Designing a minibinder against a Moraxella SirA family protein

A proline, set between a cysteine and a methionine where a loop meets a helix, marked the binding site on this SirA family protein from Moraxella. The binder was a helical design of 85 residues. All structures and outcomes here were predicted, and none came from an experiment.

Target: MNLSISQHLQNLADFQHDWQMFAINLPNLGMDHLPTNLLPTNPLHIEQYVNGKNLTCPMPLLKLKMALKISTIGNAVYLTATDPNSTHDILAFCRHAGHMCYSTSVIDGKTCVIDGKVGNDKCEIFNFLIVKNS

Starting binder: SLAEEVEDFMKYLYEEIEELLEEVKDEELRKEIEYLLNQLKELMKFFEEYEEDEWSEEDLRWMLAYLEGLHPQYRKVYERFIENQ

Folding the sequences together gives this model.
Amino acid sequence: MNLSISQHLQNLADFQHDWQMFAINLPNLGMDHLPTNLLPTNPLHIEQYVNGKNLTCPMPLLKLKMALKISTIGNAVYLTATDPNSTHDILAFCRHAGHMCYSTSVIDGKTCVIDGKVGNDKCEIFNFLIVKNS
Amino acid sequence: SLAEEVEDFMKYLYEEIEELLEEVKDEELRKEIEYLLNQLKELMKFFEEYEEDEWSEEDLRWMLAYLEGLHPQYRKVYERFIENQ
Repeated sequence: MNLSISQHLQNLADFQHDWQMFAINLPNLGMDHLPTNLLPTNPLHIEQYVNGKNLTCPMPLLKLKMALKISTIGNAVYLTATDPNSTHDILAFCRHAGHMCYSTSVIDGKTCVIDGKVGNDKCEIFNFLIVKNS
Repeated sequence: SLAEEVEDFMKYLYEEIEELLEEVKDEELRKEIEYLLNQLKELMKFFEEYEEDEWSEEDLRWMLAYLEGLHPQYRKVYERFIENQ
């Protein structure tokens, strides 16, 4: 995987935490979890980060739409979310808009807040790489 | 304008939820109210990050739909508060 990350993102604590958990799992996911065309254009540049954790749908999607408006074609937005419905909304949006979207989930060792209540289970965090197509 | 509708709706809900939070003492119910308030505060912060002309009509309609979804959730919490009195 050949990735680069904008400098301003590397200084954000939330980005560093989310990205470290996601990046550890990238080699284990294999090539068939990423669209083939992400690999030929190297490096894939992560330009934007959207922290959608602990927000209900459709707020993470709205934040993504605004991030994509100022994103460079061919570069990626990295988005994290905790609402399971975000996966459906974001994938549907990307499919309609023609953006490539890779998604997976990671289990954080912390409990998270779901619908105003702290869960007993470890928090599942949904990770998205969205490549702006046009 | 549609942006004024969004802003007015946000301000209305914010005042209603804040007022309810000041009255409710039950901790579980307070956590539910704080969750709703946080969802609204995040939208308000996001709305202020951009100039009005940077929002499309579609964006503003998504915000209205989000607020319309929060309103019934607030009402349900309010009804539970009244019922517990």

The binder's second and third helices covered that proline, target Pro58, and the neighbouring Met59, Leu62 and Met66. At one edge, binder Gln39 hydrogen-bonded to the backbone of target Asn54 and Thr56. At the other, binder Glu58 and Asp59 formed salt bridges with target Lys65, and Asp59 also reached target Lys69. Each mutant was compared with the parent, the best design up to that point.

E42I/W55K replaced binder Glu42, which lay against target Leu55, and binder Trp55, which rested on target Met66. Computed binding was essentially unchanged, and the parent stayed. The mutant could not be placed reliably, so its contacts offered no explanation.

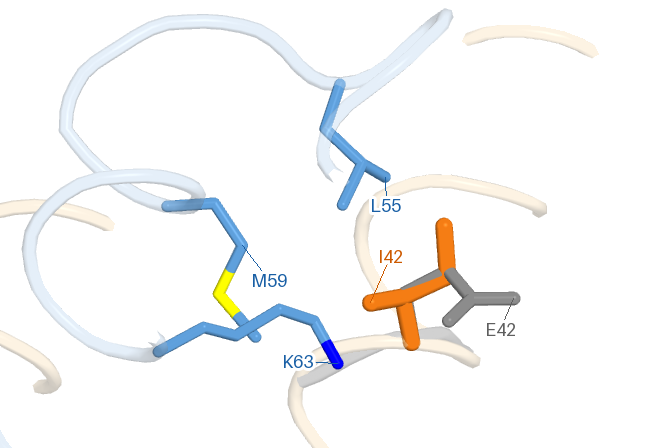
E42I overlaid on the parent's pose, with the old side chain gray, the new one orange, and target Leu55, Met59 and Lys63 blue. Here and below, any dashes link polar atoms that lie close in one sampled model; the text counts only contacts that most of the models share.

Y35F/S56P removed the hydroxyl from binder Tyr35, which touched target Val113, Asp115 and Gly116, and changed a loop serine with no steady contact. The pair was predicted to be neutral and was not kept. The pose was uncertain, but the hydroxyl seemed dispensable.

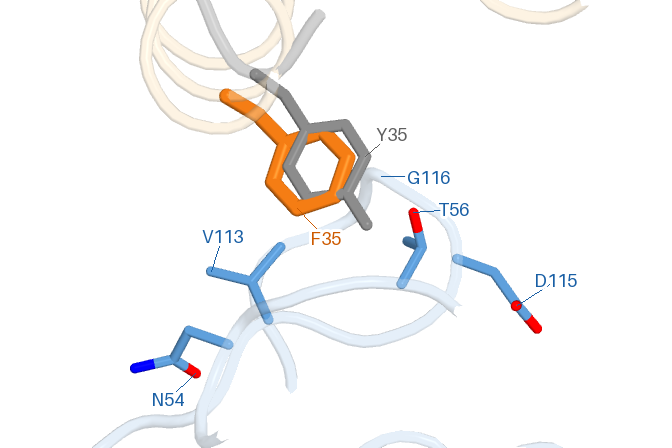
Y35F beside target Val113, Asp115 and Gly116.

E28R/L43R put arginines in the second helix, where Glu28 had no lasting contact and Leu43 met target Met59. Computed binding went down. No dependable pose emerged, though a charge beside the methionine was a plausible cost.

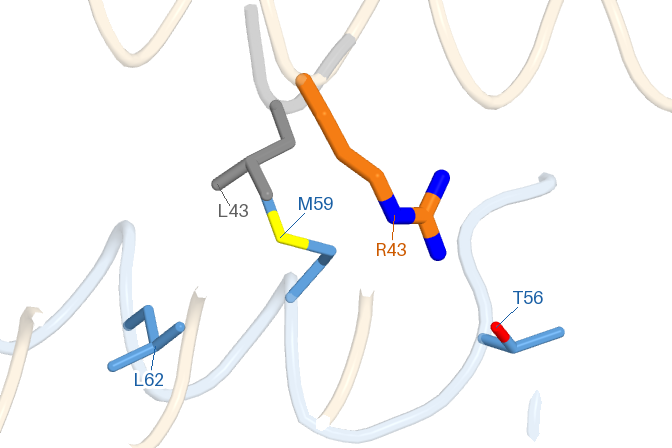
L43R with target Thr56, Met59 and Leu62.

E42A/F46R shortened the glutamate on target Leu55 and replaced binder Phe46, which sat among target Met59, Leu62, Lys63 and Met66. The mutant was inferior by the score. Its placement was unclear, but arginine probably suited a greasy patch bordered by lysine poorly.

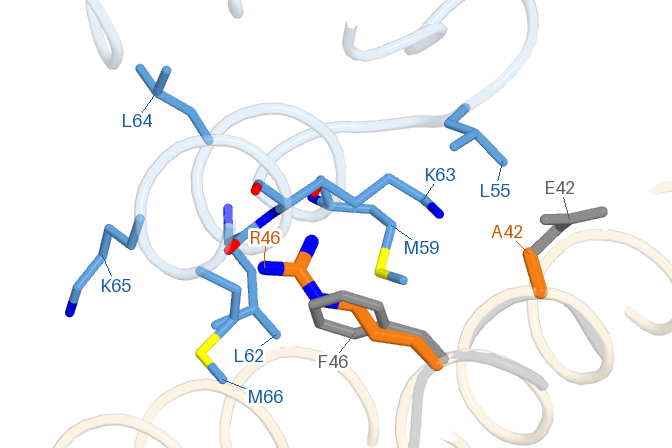
E42A/F46R overlaid on the parent's pose, near target Leu55, Met59, Leu62, Lys63 and Met66.

K31Q/E51K changed a second-helix lysine and a loop glutamate, neither in steady contact with the target. Computed binding held level, and the parent was retained. Binder Gln31 only grazed target Gly116 and Val118, while Lys51 found no partner, consistent with peripheral positions.

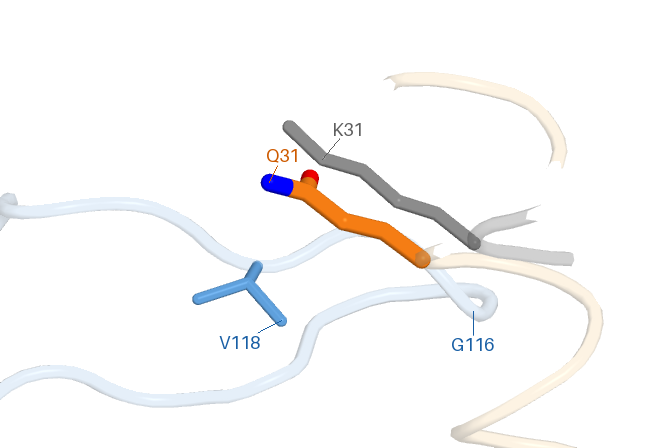
K31Q near target Gly116 and Val118.

Y50R/Y66F altered binder Tyr50, on target Met66, and binder Tyr66, on target Cys57, Pro58 and Met59. This was predicted to be deleterious, and the pose was unresolved. Losing either the ring at 50 or the hydroxyl at 66 could have been responsible.

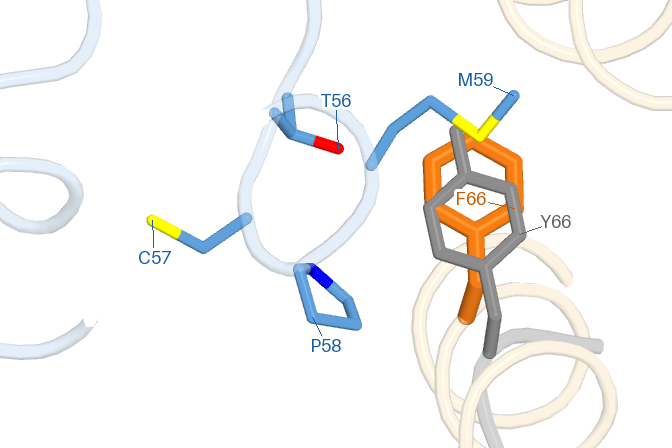
Y66F with target Cys57, Pro58 and Met59.

F46W/E54Q enlarged binder Phe46 against the target helix and changed binder Glu54, whose backbone hydrogen-bonded to target Lys69. Computed binding fell, with no trustworthy pose. Since glutamine could offer the same backbone bond, crowding by tryptophan seemed the likelier cause.

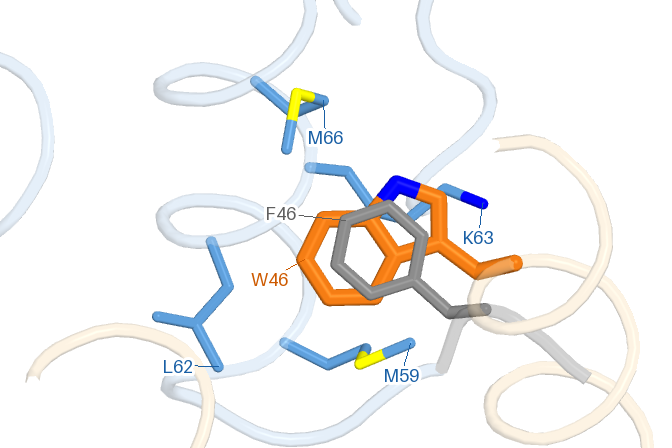
F46W among target Met59, Leu62, Lys63 and Met66.

Y35F/Y66M changed the tyrosine on the target's Asp115 loop and the one over target Cys57, Pro58 and Met59. Computed binding went up, and this became the parent. Binder Phe35 touched target Thr56 and Asp115, and the new methionine lay on Pro58 and Met59. Y35F had appeared in a neutral pair, so a better fit by the flexible methionine was plausible, though not isolated.

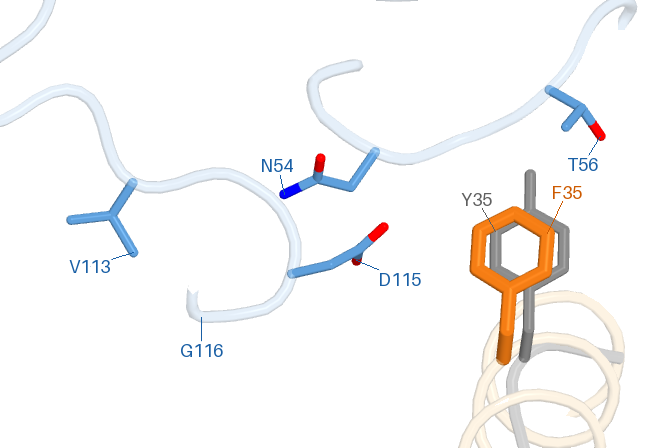
Y35F with target Thr56, Val113, Asp115 and Gly116.

E42Q/S56Q neutralized binder Glu42, beside target Leu55, and lengthened the noncontacting Ser56. By the score it was inferior, and its pose was uncertain. Lost charge alone was an unconvincing explanation, because isoleucine at 42 had been tolerated in an earlier pair.

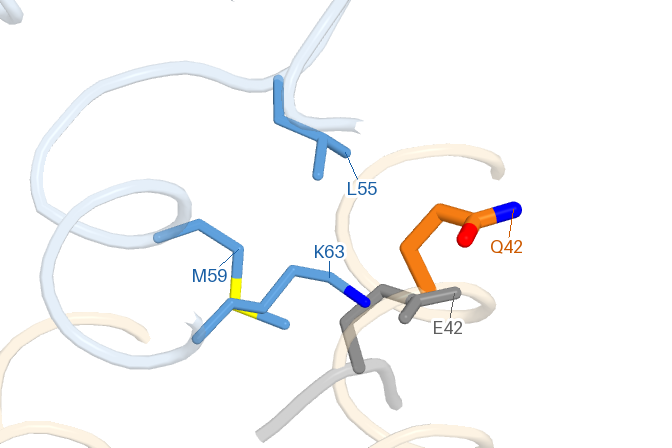
E42Q near target Leu55, Met59 and Lys63.

Y50T/D59V replaced binder Tyr50, on target Met66, and binder Asp59, paired with target Lys65. Computed binding dropped sharply. The mutant had no reliable pose, but it presumably gave up aromatic cover and a salt bridge together.

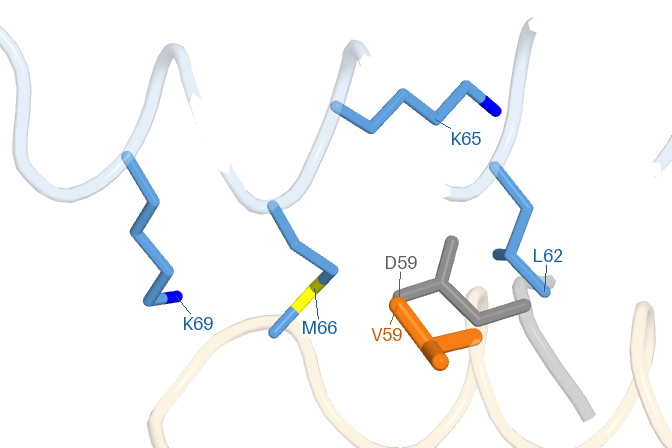
D59V with target Leu62, Lys65, Met66 and Lys69.

D53E/G69R changed a loop aspartate and a third-helix glycine, neither of which touched the target consistently. The pair was predicted to be beneficial and was carried forward. Binder Arg69 hydrogen-bonded to target Thr56 and the Cys57 backbone, whereas Glu53 made no steady contact. The arginine's long reach probably supplied the gain.

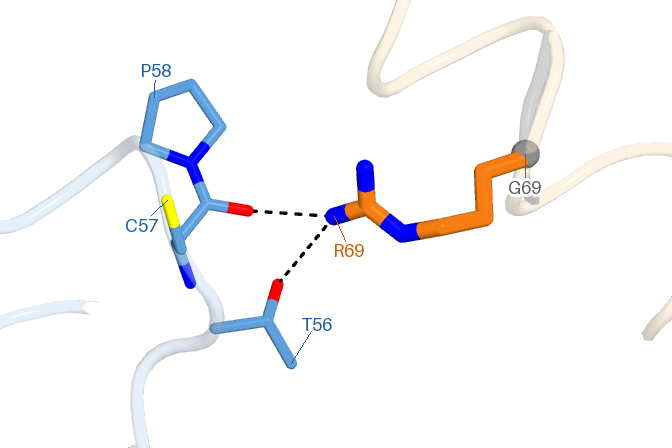
G69R near target Thr56, Cys57 and Pro58, with the old binder overlaid on the new pose.

F46Y/R69K added a hydroxyl to binder Phe46, on the target helix, and replaced the arginine bonded to target Thr56 and Cys57. The result was far inferior by the score, with no settled pose. A buried hydroxyl and lysine's more limited hydrogen bonding may both have contributed.

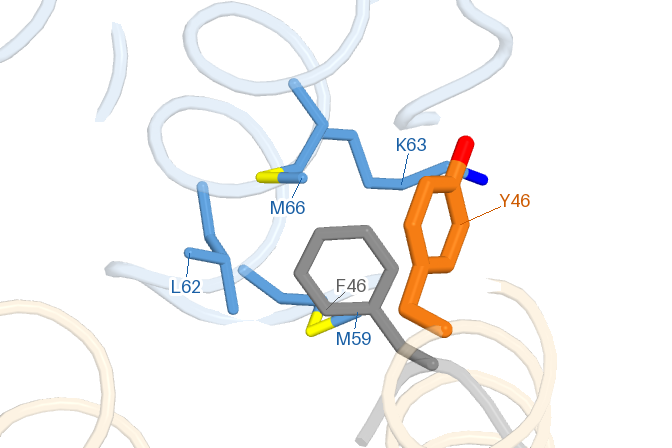
F46Y facing target Met59, Leu62, Lys63 and Met66.

L43I/M66L reshaped binder Leu43, on target Met59, and binder Met66, on target Pro58 and Met59. It was predicted to be strongly deleterious. Contacts could not be assigned, but both substitutions preserved hydrophobicity, suggesting that side-chain shape mattered here.

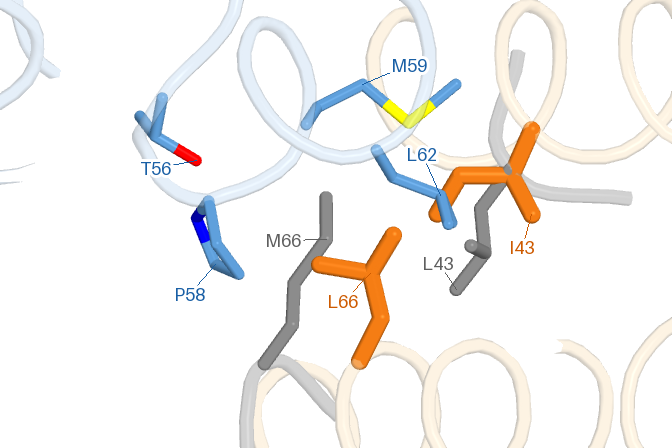
L43I/M66L with target Thr56, Pro58, Met59 and Leu62.

F46Y/Y50G changed two binder rings that shared target Met66, with Phe46 also touching Met59, Leu62 and Lys63. Computed binding declined. Binder Tyr46 kept only the two methionines, and Gly50 scarcely reached target Met66. Binder Glu42 gained a salt bridge to target Lys63, but Glu54 and Glu58 lost their bonds to target Lys69 and Lys65, suggesting that this edge had loosened.

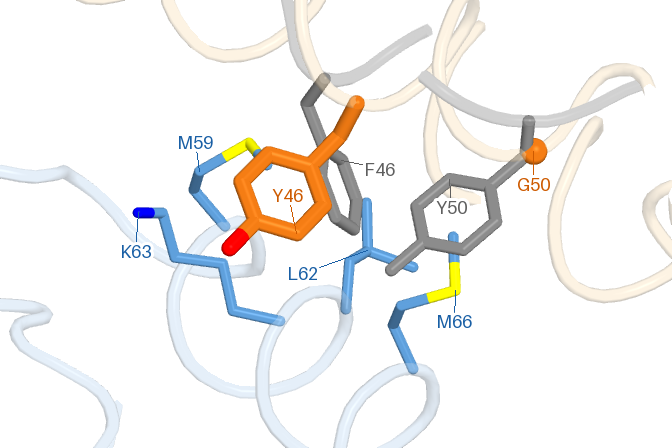
F46Y/Y50G beside target Met59, Leu62, Lys63 and Met66.

M66F/R69K replaced the binder methionine on target Pro58 and Met59 and the arginine on target Thr56 and Cys57. The mutant proved inferior by the score. Binder Phe66 retained only Pro58, and binder Lys69 only the Cys57 backbone bond, so either lost contact might have mattered.

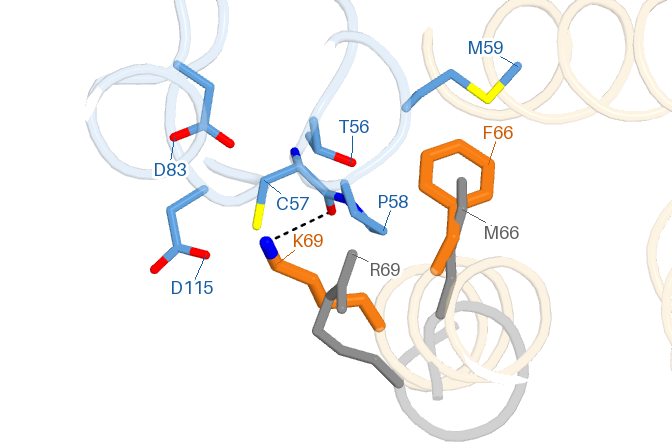
M66F/R69K with target Thr56, Cys57, Pro58 and Met59.

K31Q/W62A changed binder Lys31, which had no steady partner, and binder Trp62, which leaned on target Pro58 and Leu61. Computed binding rose greatly, making this the parent. Binder Ala62 still touched Pro58, binder Met66 gained target Thr56, and Gln31 brushed target Gly116 and Val118. K31Q had been part of a neutral pair, so the likelier explanation was that removing the bulky indole let the third helix settle better, although W62A was never tested alone.

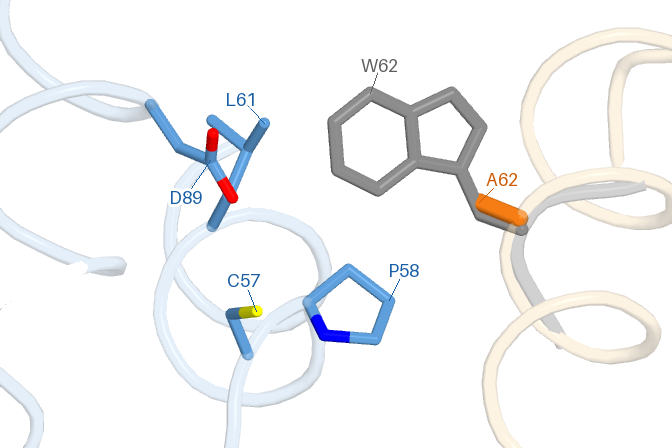
W62A near target Cys57, Pro58, Leu61 and Asp89.

That mutant was the best overall, far superior to the start by the score, with a confidently predicted interface. It carried K31Q/Y35F/D53E/W62A/Y66M/G69R.

Final binder: SLAEEVEDFMKYLYEEIEELLEEVKDEELRQEIEFLLNQLKELMKFFEEYEEEEWSEEDLRAMLAMLERLHPQYRKVYERFIENQ

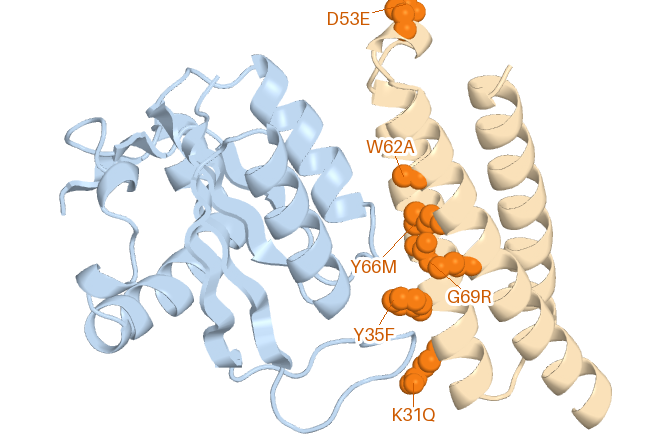
The final complex, with the target pale blue, the binder pale orange, and side chains that differ from the start as orange spheres.

The predictions favored a closely fitted hydrophobic centre: binder Leu43 on target Met59, Phe46 along the target helix, Met63 on target Leu62, and Tyr50 on target Met66. Around target Pro58, they favored a small side chain at binder position 62 and a flexible methionine at 66, while phenylalanine at 35 sufficed against the target's Asp115 loop. The preferred rim was polar, with binder Gln39 and Arg69 bonding to the target's loop backbone and acidic residues at 58 and 59 facing target Lys65.

Because substitutions came in pairs, the cautions for single positions remained inferences. The predictions disfavored mutants with charge or altered branching at binder position 43, a larger or more polar residue at 46, leucine or phenylalanine at 66, or lysine for arginine at 69, as well as those lacking the ring at 50 or the acid at 59.